# Editing a minibinder against an HxlR-type protein

The target is an HTH hxlR-type domain-containing protein from Hyphomicrobiales.

Target sequence: MSFDLGPEPAAASGRLNCSVELQEYLSVVQRGLKAITGKWKGEILCLLSEGPKRFNELRRGIPGVTQHMLAAQLRDLEKSGLIVRHDYEQAPPRVEYELSEAGKALRTVGDALHDWAKTYAPASEIDRH

Starting binder: SPPKNFFEFLGEPSKKGQQKDFEAAVMAAVYDMLIRKYAAEGNEALAAELRRMKAETLKEILQ

Predicted complex (target, then binder):
């Protein structure tokens, strides 16, 4: 089975501005990976797979995370489209977080990609963890 | 016990090294697909540039 090369803008257009457009493409891919592999993001996604959580529930479930860092990671995940923030606009304030539909779908895609990576990538480090 | 699914893998502190290996594996595969594509098209300059970029990126991920 050969790899399917997803369309790059240059390849799709039939014109190559390879260096700049290719760097952009690779940057987008890596930013997508860091949206789920960055510090605390895996822990947040794991907890939210159990259902909606309030900020302090997440904080208590992630030993070592500071309030500032958790807020920043939640903001990044929301901007990435993987979670939804619900502000009920009440007193006292009530804010909950949950997986978006894209976030819910990510587990199945991630399982397949994780299994693929164990089989087809630089294998020694992945297989011994 | 091993994680039951991808989210448990991502959320497990003892697997942080393996999570970096996962990121490296995916990026390496993307680079390798592009390198093979442009080498097959005869664009050896771009293929060589991509090999340098691959090495730099993997080093950054795994440090």
């Amino acid at each position: 089975m050969s790899f399917d090369l997803g369309p790059e803008p240059a390849a799709a257009s039939g014109r190559l501005n390879c260096s700049v457009e290719l760097q952009e493409y690779l940057s987008v891919v890596q930013r997508g990976l860091k949206a789920i592999t960055g510090k605390w993001k895996g822990e947040i996604l794991c907890l939210l797979s159990e259902g909606p959580k309030r900020f302090n529930e997440l904080r208590r479930g992630i030993p070592g995370v500071t309030q500032h860092m958790l807020a920043a990671q939640l903001r990044d995940l929301e901007k990435s489209g993987l979670i939804v923030r619900h502000d009920y606009e009440q007193a006292p304030p009530r804010v909950e977080y949950e997986l978006s539909e894209a976030g819910k779908a990510l587990r199945t895609v991630g399982d397949a990609l994780h299994d693929w990576a164990k089989t087809y990538a630089p294998a020694s480090e992945i297989d011994r963890h | 016990s091993p994680p039951k699914n991808f989210f448990e893998f991502l959320g497990e502190p003892s697997k942080k090294g393996q999570q970096k290996d996962f990121e490296a594996a995916v990026m390496a595969a993307v680079y390798d697909m592009l390198i093979r594509k442009y080498a097959a098209e005869g664009n050896e300059a771009l293929a060589a540039e991509l090999r340098r970029m691959k090495a730099e990126t993997l080093k950054e991920i795994l440090q």

All structures and binding outcomes here are computed predictions, with no measurements behind them.

## Variant 1

Problem: Binder Phe22 rests against target Leu113, His114 and Ala117, binder Asn43 has no steady contact, and binder Leu50 grazes target Leu22 and Leu26. Should F22W+N43G+L50K be avoided?

Solution: Yes, predicted binding drops, and the starting binder remains the working design. No reliable pose emerges, so crowding by the larger tryptophan is only a guess.

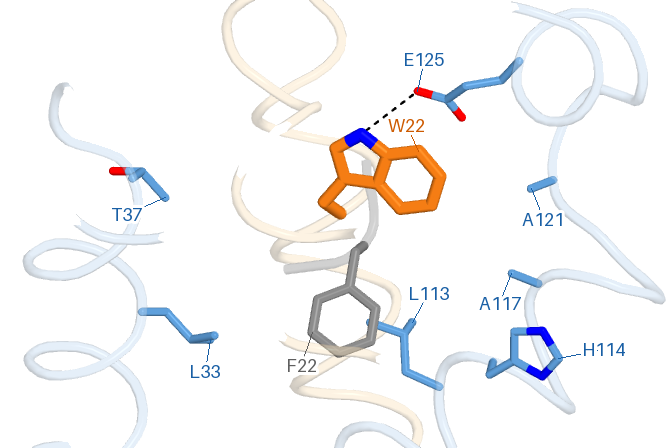
F22W near target Leu113, His114 and Ala117, with the old side chain gray, the new one orange and target residues blue. Each close-up shows one of several predicted models, with close polar atoms joined by dashes; only those that persist from model to model count as bonds in the text.

## Variant 2

Problem: Binder Met27 lies against target Gln30 and Leu33, and binder Met33 against target Phe3. Does M27T+M33V do anything to binding at all?

Solution: Yes, it weakens predicted binding and leaves the placement uncertain. Shorter, beta-branched side chains may lose reach and suit the helix less well.

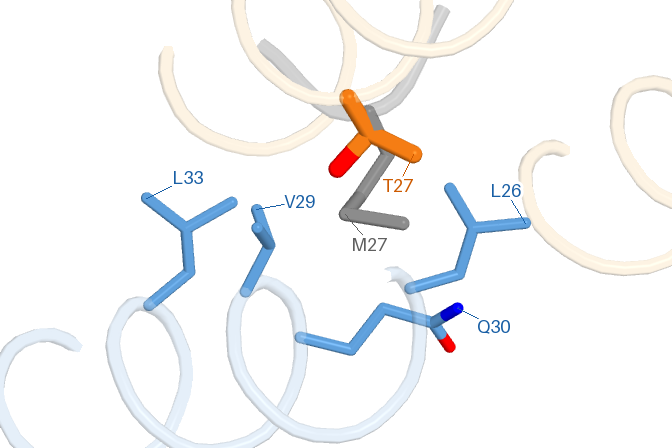
M27T beside target Val29, Gln30 and Leu33.

## Variant 3

Problem: Binder Ala29 meets target Trp116, binder Arg36 has no steady partner, and binder Ile61 brushes target Gln30. What would you expect A29L+R36W+I61Q to do to binding, if anything?

Solution: Probably weaken it, according to the prediction. The new contacts are unresolved, but leucine may be too large beside target Trp116.

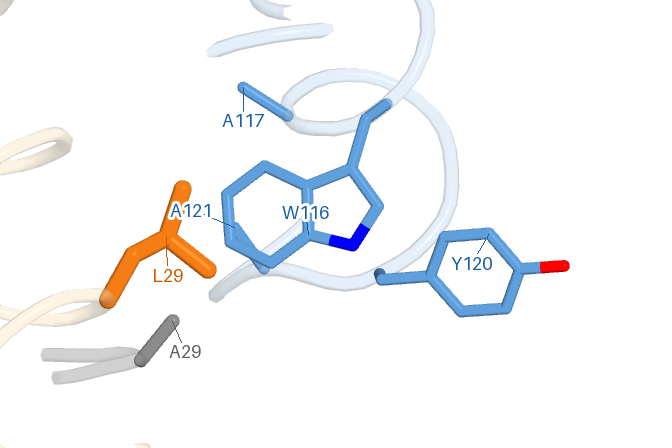
A29L laid onto the earlier pose, near target Trp116 and Tyr120.

## Variant 4

Problem: Binder Phe6 contacts target Ile36, Gly110 and Asp111, and binder Leu10 contacts target Gly42. Does F6A+L10K leave affinity intact?

Solution: No, predicted affinity drops, with no dependable pose. Removing two hydrophobic side chains plausibly loosens the binder's first helix from the target.

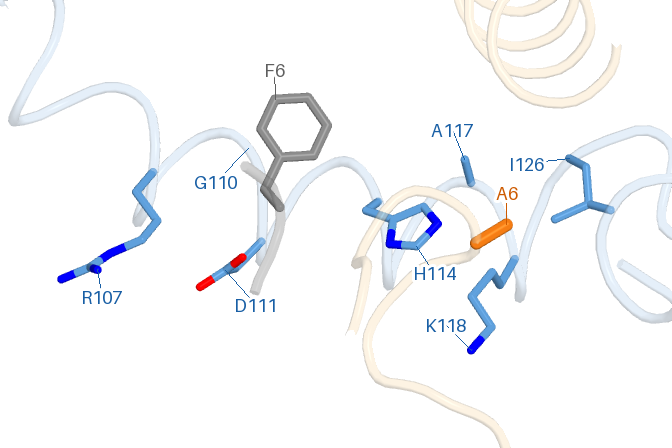
F6A laid onto the earlier pose, near target Arg107, Gly110 and Asp111.

## Variant 5

Problem: Binder Asn5 leans on target Arg107, while binder Gln18 makes no lasting contact. Should N5M+Q18M be avoided?

Solution: Yes, modelled binding drops. The binder cannot be placed reliably, so contacts offer no explanation.

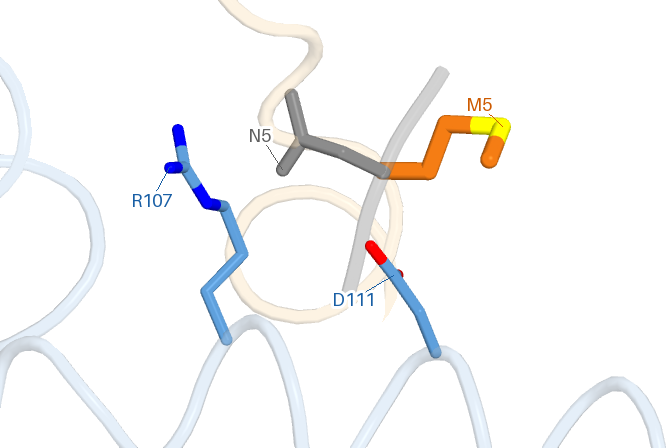
N5M beside target Arg107 and Asp111.

## Variant 6

Problem: Binder Phe9 touches target His114, and binder Tyr31 touches target Leu26. Does F9A+Y31F affect binding at all?

Solution: Yes, computed binding weakens. Without a trustworthy pose, losing the Phe9 ring and losing the Tyr31 hydroxyl both remain possible causes.

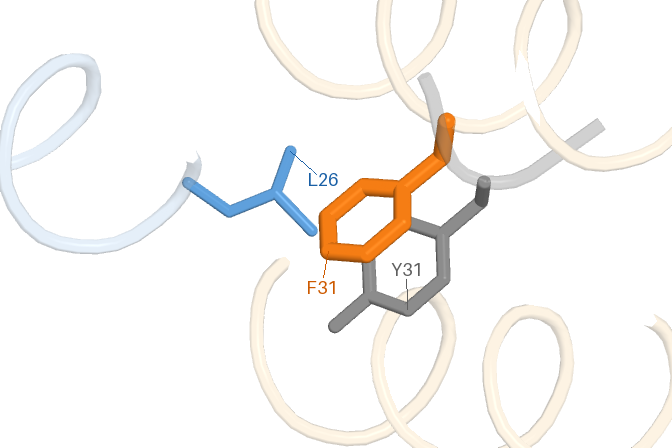
Y31F beside target Leu26.

## Variant 7

Problem: Binder Ala28 grazes target Pro122, binder Ala29 meets target Trp116, and binder Leu50 skims target Leu22 and Leu26. What would you expect from A28S+A29L+L50Q?

Solution: Weaker binding is predicted, with an unsettled pose. Both variants containing A29L fare worse, hinting at limited room, though neither isolates that edit.

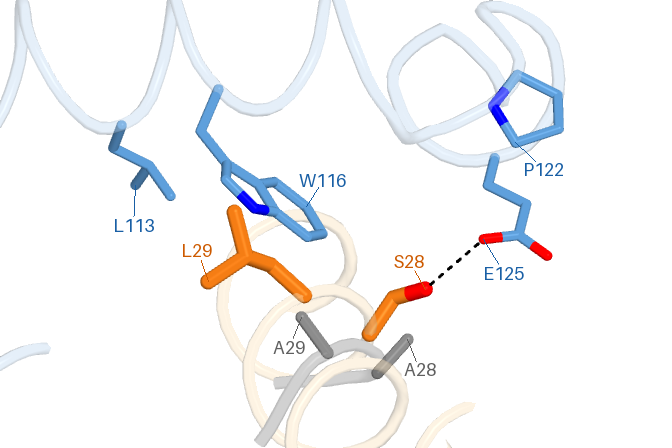
A29L and A28S near target Trp116 and Pro122.

## Variant 8

Problem: Binder Gly11 lightly brushes target Gly42, Glu43 and Cys46, while binder Glu49 hydrogen-bonds to target Ser19. Does G11A+E49D leave affinity intact?

Solution: No, predicted affinity actually increases, and this becomes the working design. The pose shifts, with Ala11 packing against target Glu43 and Asp49 grazing target Arg15. Binder Phe6, Phe7 and Leu10 gain contacts with target Leu106, Cys46 and Ile36, respectively, while Phe6 leaves target Asp111. Alanine may steady the first helix, but either edit could drive the gain.

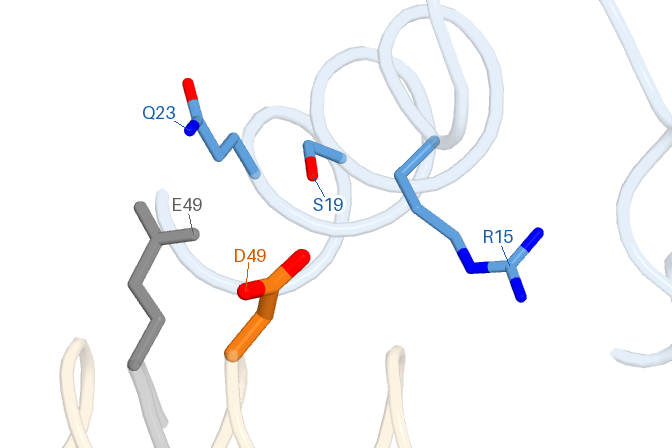
E49D near target Arg15, Ser19 and Gln23.

## Variant 9

Problem: Binder Tyr31 rests on target Leu26, and binder Met53 just reaches target Gln23 and Leu26. Should Y31D+M53I be avoided?

Solution: Yes, predicted binding drops sharply, and no credible pose remains. Putting a charge against leucine is a likely cost, although M53I may contribute.

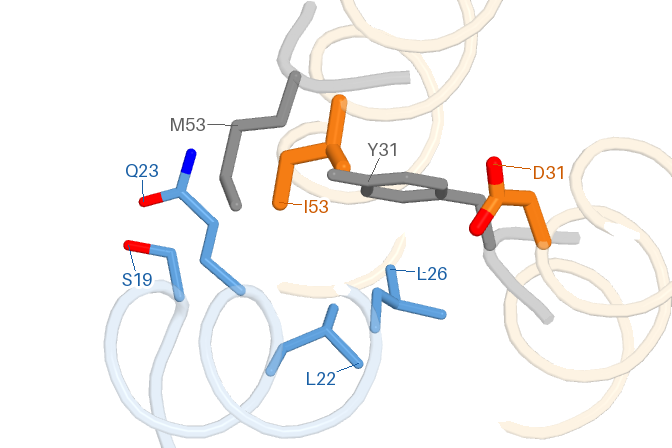
M53I and Y31D near target Leu22, Gln23 and Leu26.

## Variant 10

Problem: Binder Lys15, Asp32 and Leu58, one in each helix, lack steady target contacts. Does K15R+D32S+L58V do anything to binding at all?

Solution: Yes, it strengthens predicted binding, and all three edits join the working design. Binder Arg15 packs against target Glu43 and makes a backbone hydrogen bond to it, while binder Ser32 and Val58 have no steady partners here. Arginine beside an acidic residue is a plausible contributor, though it is not tested alone.

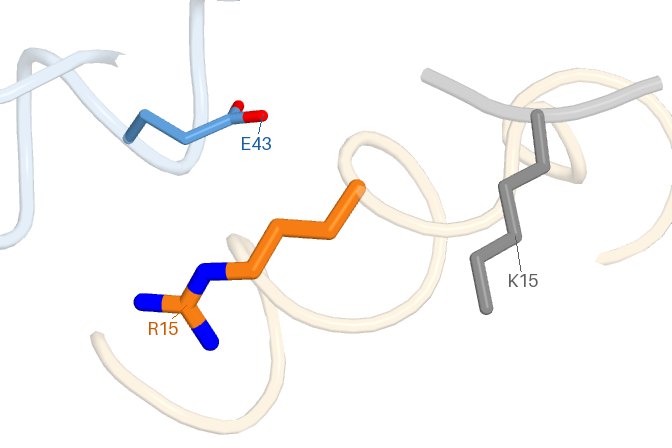
K15R beside target Glu43, with the old binder laid onto the new pose.

## Variant 11

Problem: Binder Ala11 sits against target Gly42 and Glu43, and binder Ala45 against target Asn17. What would you expect A11G+A45E to do to binding?

Solution: Weaken it greatly, the prediction suggests, and the pose becomes uncertain. Glycine may sacrifice packing and helix stability, while glutamate may crowd target Asn17.

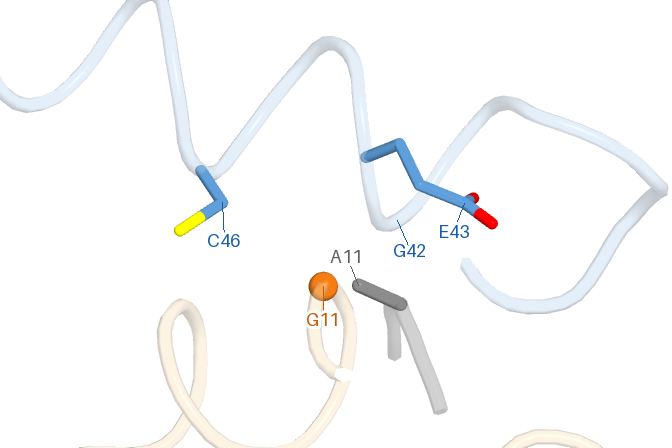
A11G beside target Gly42, Glu43 and Cys46.

## Variant 12

Problem: Binder Arg36 skims target Tyr120, and binder Ala45 contacts target Asn17. Does R36E+A45M leave affinity intact?

Solution: No, computed affinity drops. Glu36 finds no steady partner, and Met45 reaches target Ala11. In the shifted pose, binder Leu46 loses its packing and binder Asp49 its hydrogen bonds with target Asn17. Bulk at position 45 may pry that target loop away.

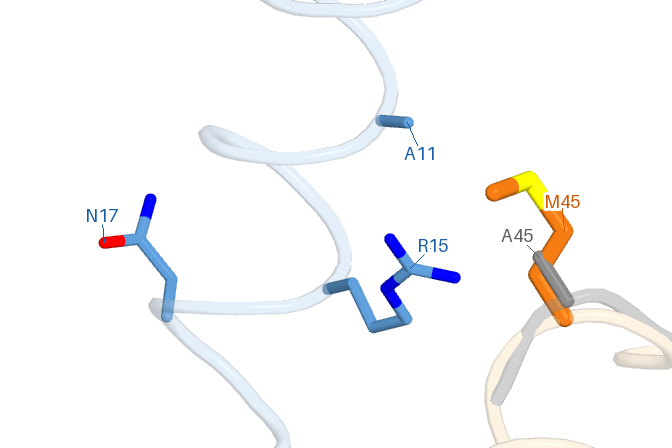
A45M near target Ala11, Arg15 and Asn17.

## Variant 13

Problem: Neither binder Ser1, at the chain's tip, nor Pro13, in its first helix, steadily touches the target. Should S1P+P13V be avoided?

Solution: No, it boosts predicted binding greatly and becomes the working design. Neither new residue makes a steady contact. Elsewhere, binder Ala11 trades target Gly42 for Cys46, binder Met27 gains target Val29, and some other packing is lost. These changes hardly explain so large a gain; removing a helical proline may improve the binder's shape.

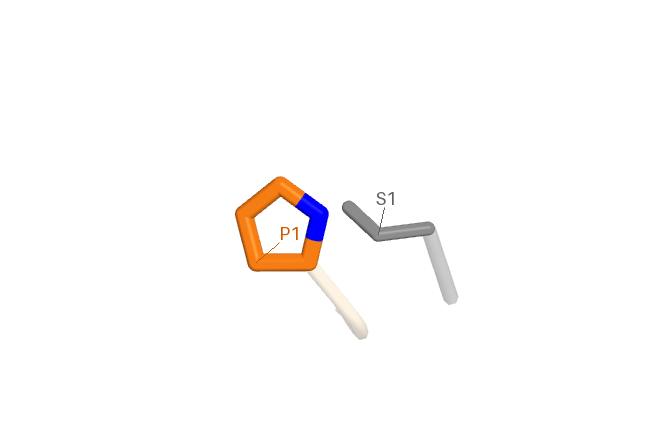
S1P, with no target residue close enough to be drawn.

## Variant 14

Problem: Binder Leu34 contacts target Leu22 and Leu26, and binder Glu56 grazes target Ser13. Binder Asp49 hydrogen-bonds to the backbone of target Leu16 and Asn17 and to the Asn17 side chain. Does L34H+D49A+E56Q affect binding at all?

Solution: Yes, it severely weakens predicted binding. His34 keeps target Leu22 but swaps Leu26 for Tyr25, Ala49 and Gln56 lack steady contacts, and binder Leu46 and Met53 lose target Cys18. Removing the carboxylate probably releases the target loop, and polar histidine may suit the leucine patch poorly.

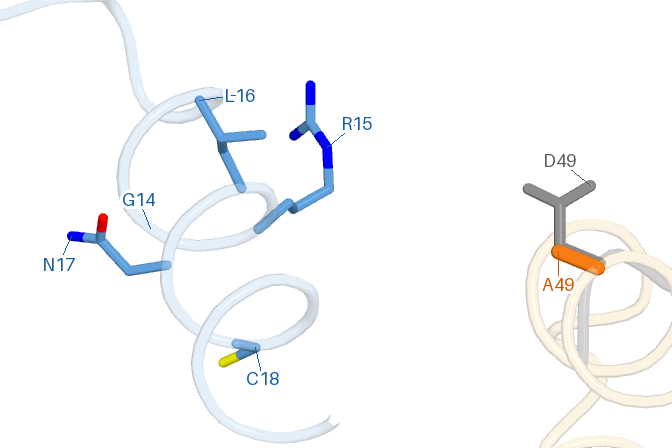
D49A beside the target stretch from Gly14 to Cys18.

## Variant 15

Problem: Binder Phe6 nestles among target Ile36, Leu106 and Gly110. Binder Ser14 hydrogen-bonds to target Glu43 and the Trp40 backbone, while binder Ala28 brushes target Glu125. What would you expect from F6S+S14T+A28S?

Solution: Much weaker binding is predicted. Ser6 hydrogen-bonds to target Asp111 and the Arg107 backbone, Thr14 trades its predecessor's hydrogen bonds for contact with target Thr37, and Ser28 grazes target Trp116. The new bonds apparently cannot replace the aromatic packing and the bonds of Ser14.

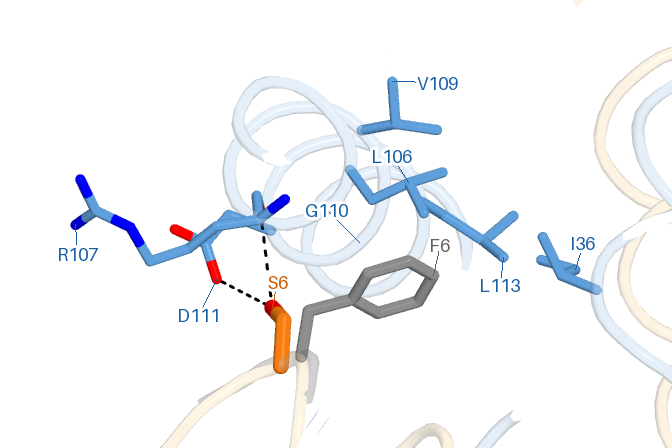
F6S among target Ile36, Leu106, Arg107, Gly110 and Asp111.

## Variant 16

Problem: Binder Phe22 touches target Thr37 and Leu113, binder Ala25 has no steady partner, and binder Leu46 meets target Asn17, Cys18 and Leu22. Does F22M+A25Y+L46H leave affinity intact?

Solution: No, predicted affinity falls steeply. Met22 only skims target Leu33 and Thr37, and Tyr25 adds no lasting contact. His46 hydrogen-bonds to the backbone of target Ser19 but loses Asn17, while binder Glu23 loses its hydrogen bond to target Gln30. Poorer fit at positions 22 and 46 may share the blame.

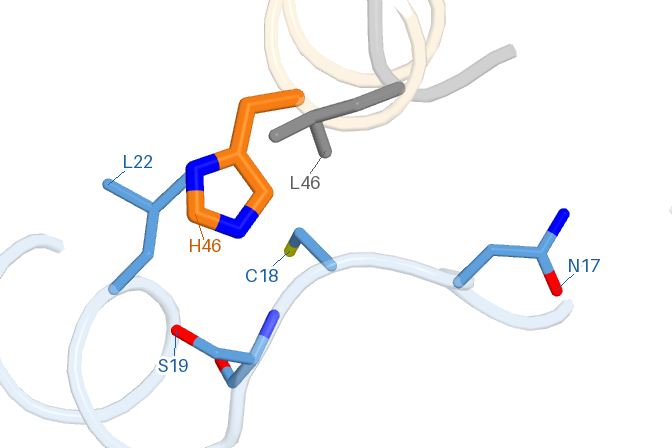
L46H beside target Asn17, Cys18, Ser19 and Leu22.

## What this target wants

The best design overall carries S1P+G11A+P13V+K15R+D32S+E49D+L58V and is predicted to bind far better than the start.

Final binder: PPPKNFFEFLAEVSRKGQQKDFEAAVMAAVYSMLIRKYAAEGNEALAADLRRMKAETVKEILQ

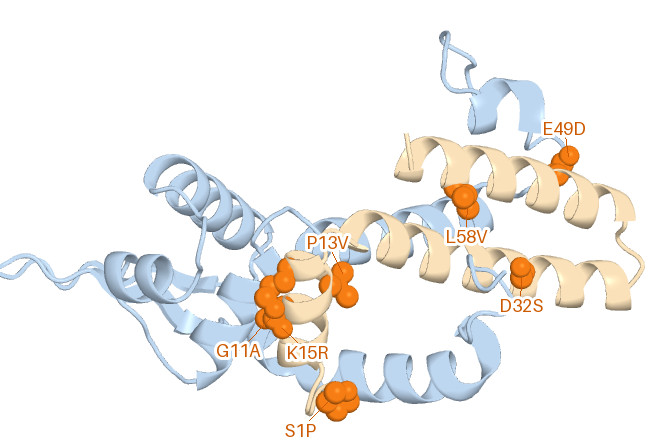
The final complex, with the target pale blue, the binder pale orange and side chains that differ from the start as orange spheres.

The predictions favor contacts from all three binder helices, although individual roles are inferred because every variant combines edits.

In the first helix, they favor aromatic Phe6 against target Ile36 and Leu106, supported by binder Phe7 and Leu10. Binder Ala11, Ser14 and Arg15 supply a small side chain, a hydroxyl and a positive charge around target Glu43.

In the second, they favor hydrophobic binder Phe22, Met27, Tyr31 and Leu34 over target Leu113, Leu33, Leu26 and Leu22, with small Ala29 against target Trp116. Binder Glu23, never edited, forms a salt bridge with target Lys34.

In the third, they favor small Ala45, hydrophobic Leu46 and the short carboxylate of Asp49, which together hold the target loop around Asn17.

They disfavor stripping aromatic rings from the interface, putting polar groups against the target's leucines, enlarging binder positions 29 and 45, and possibly leaving glycine or proline at positions 11 and 13.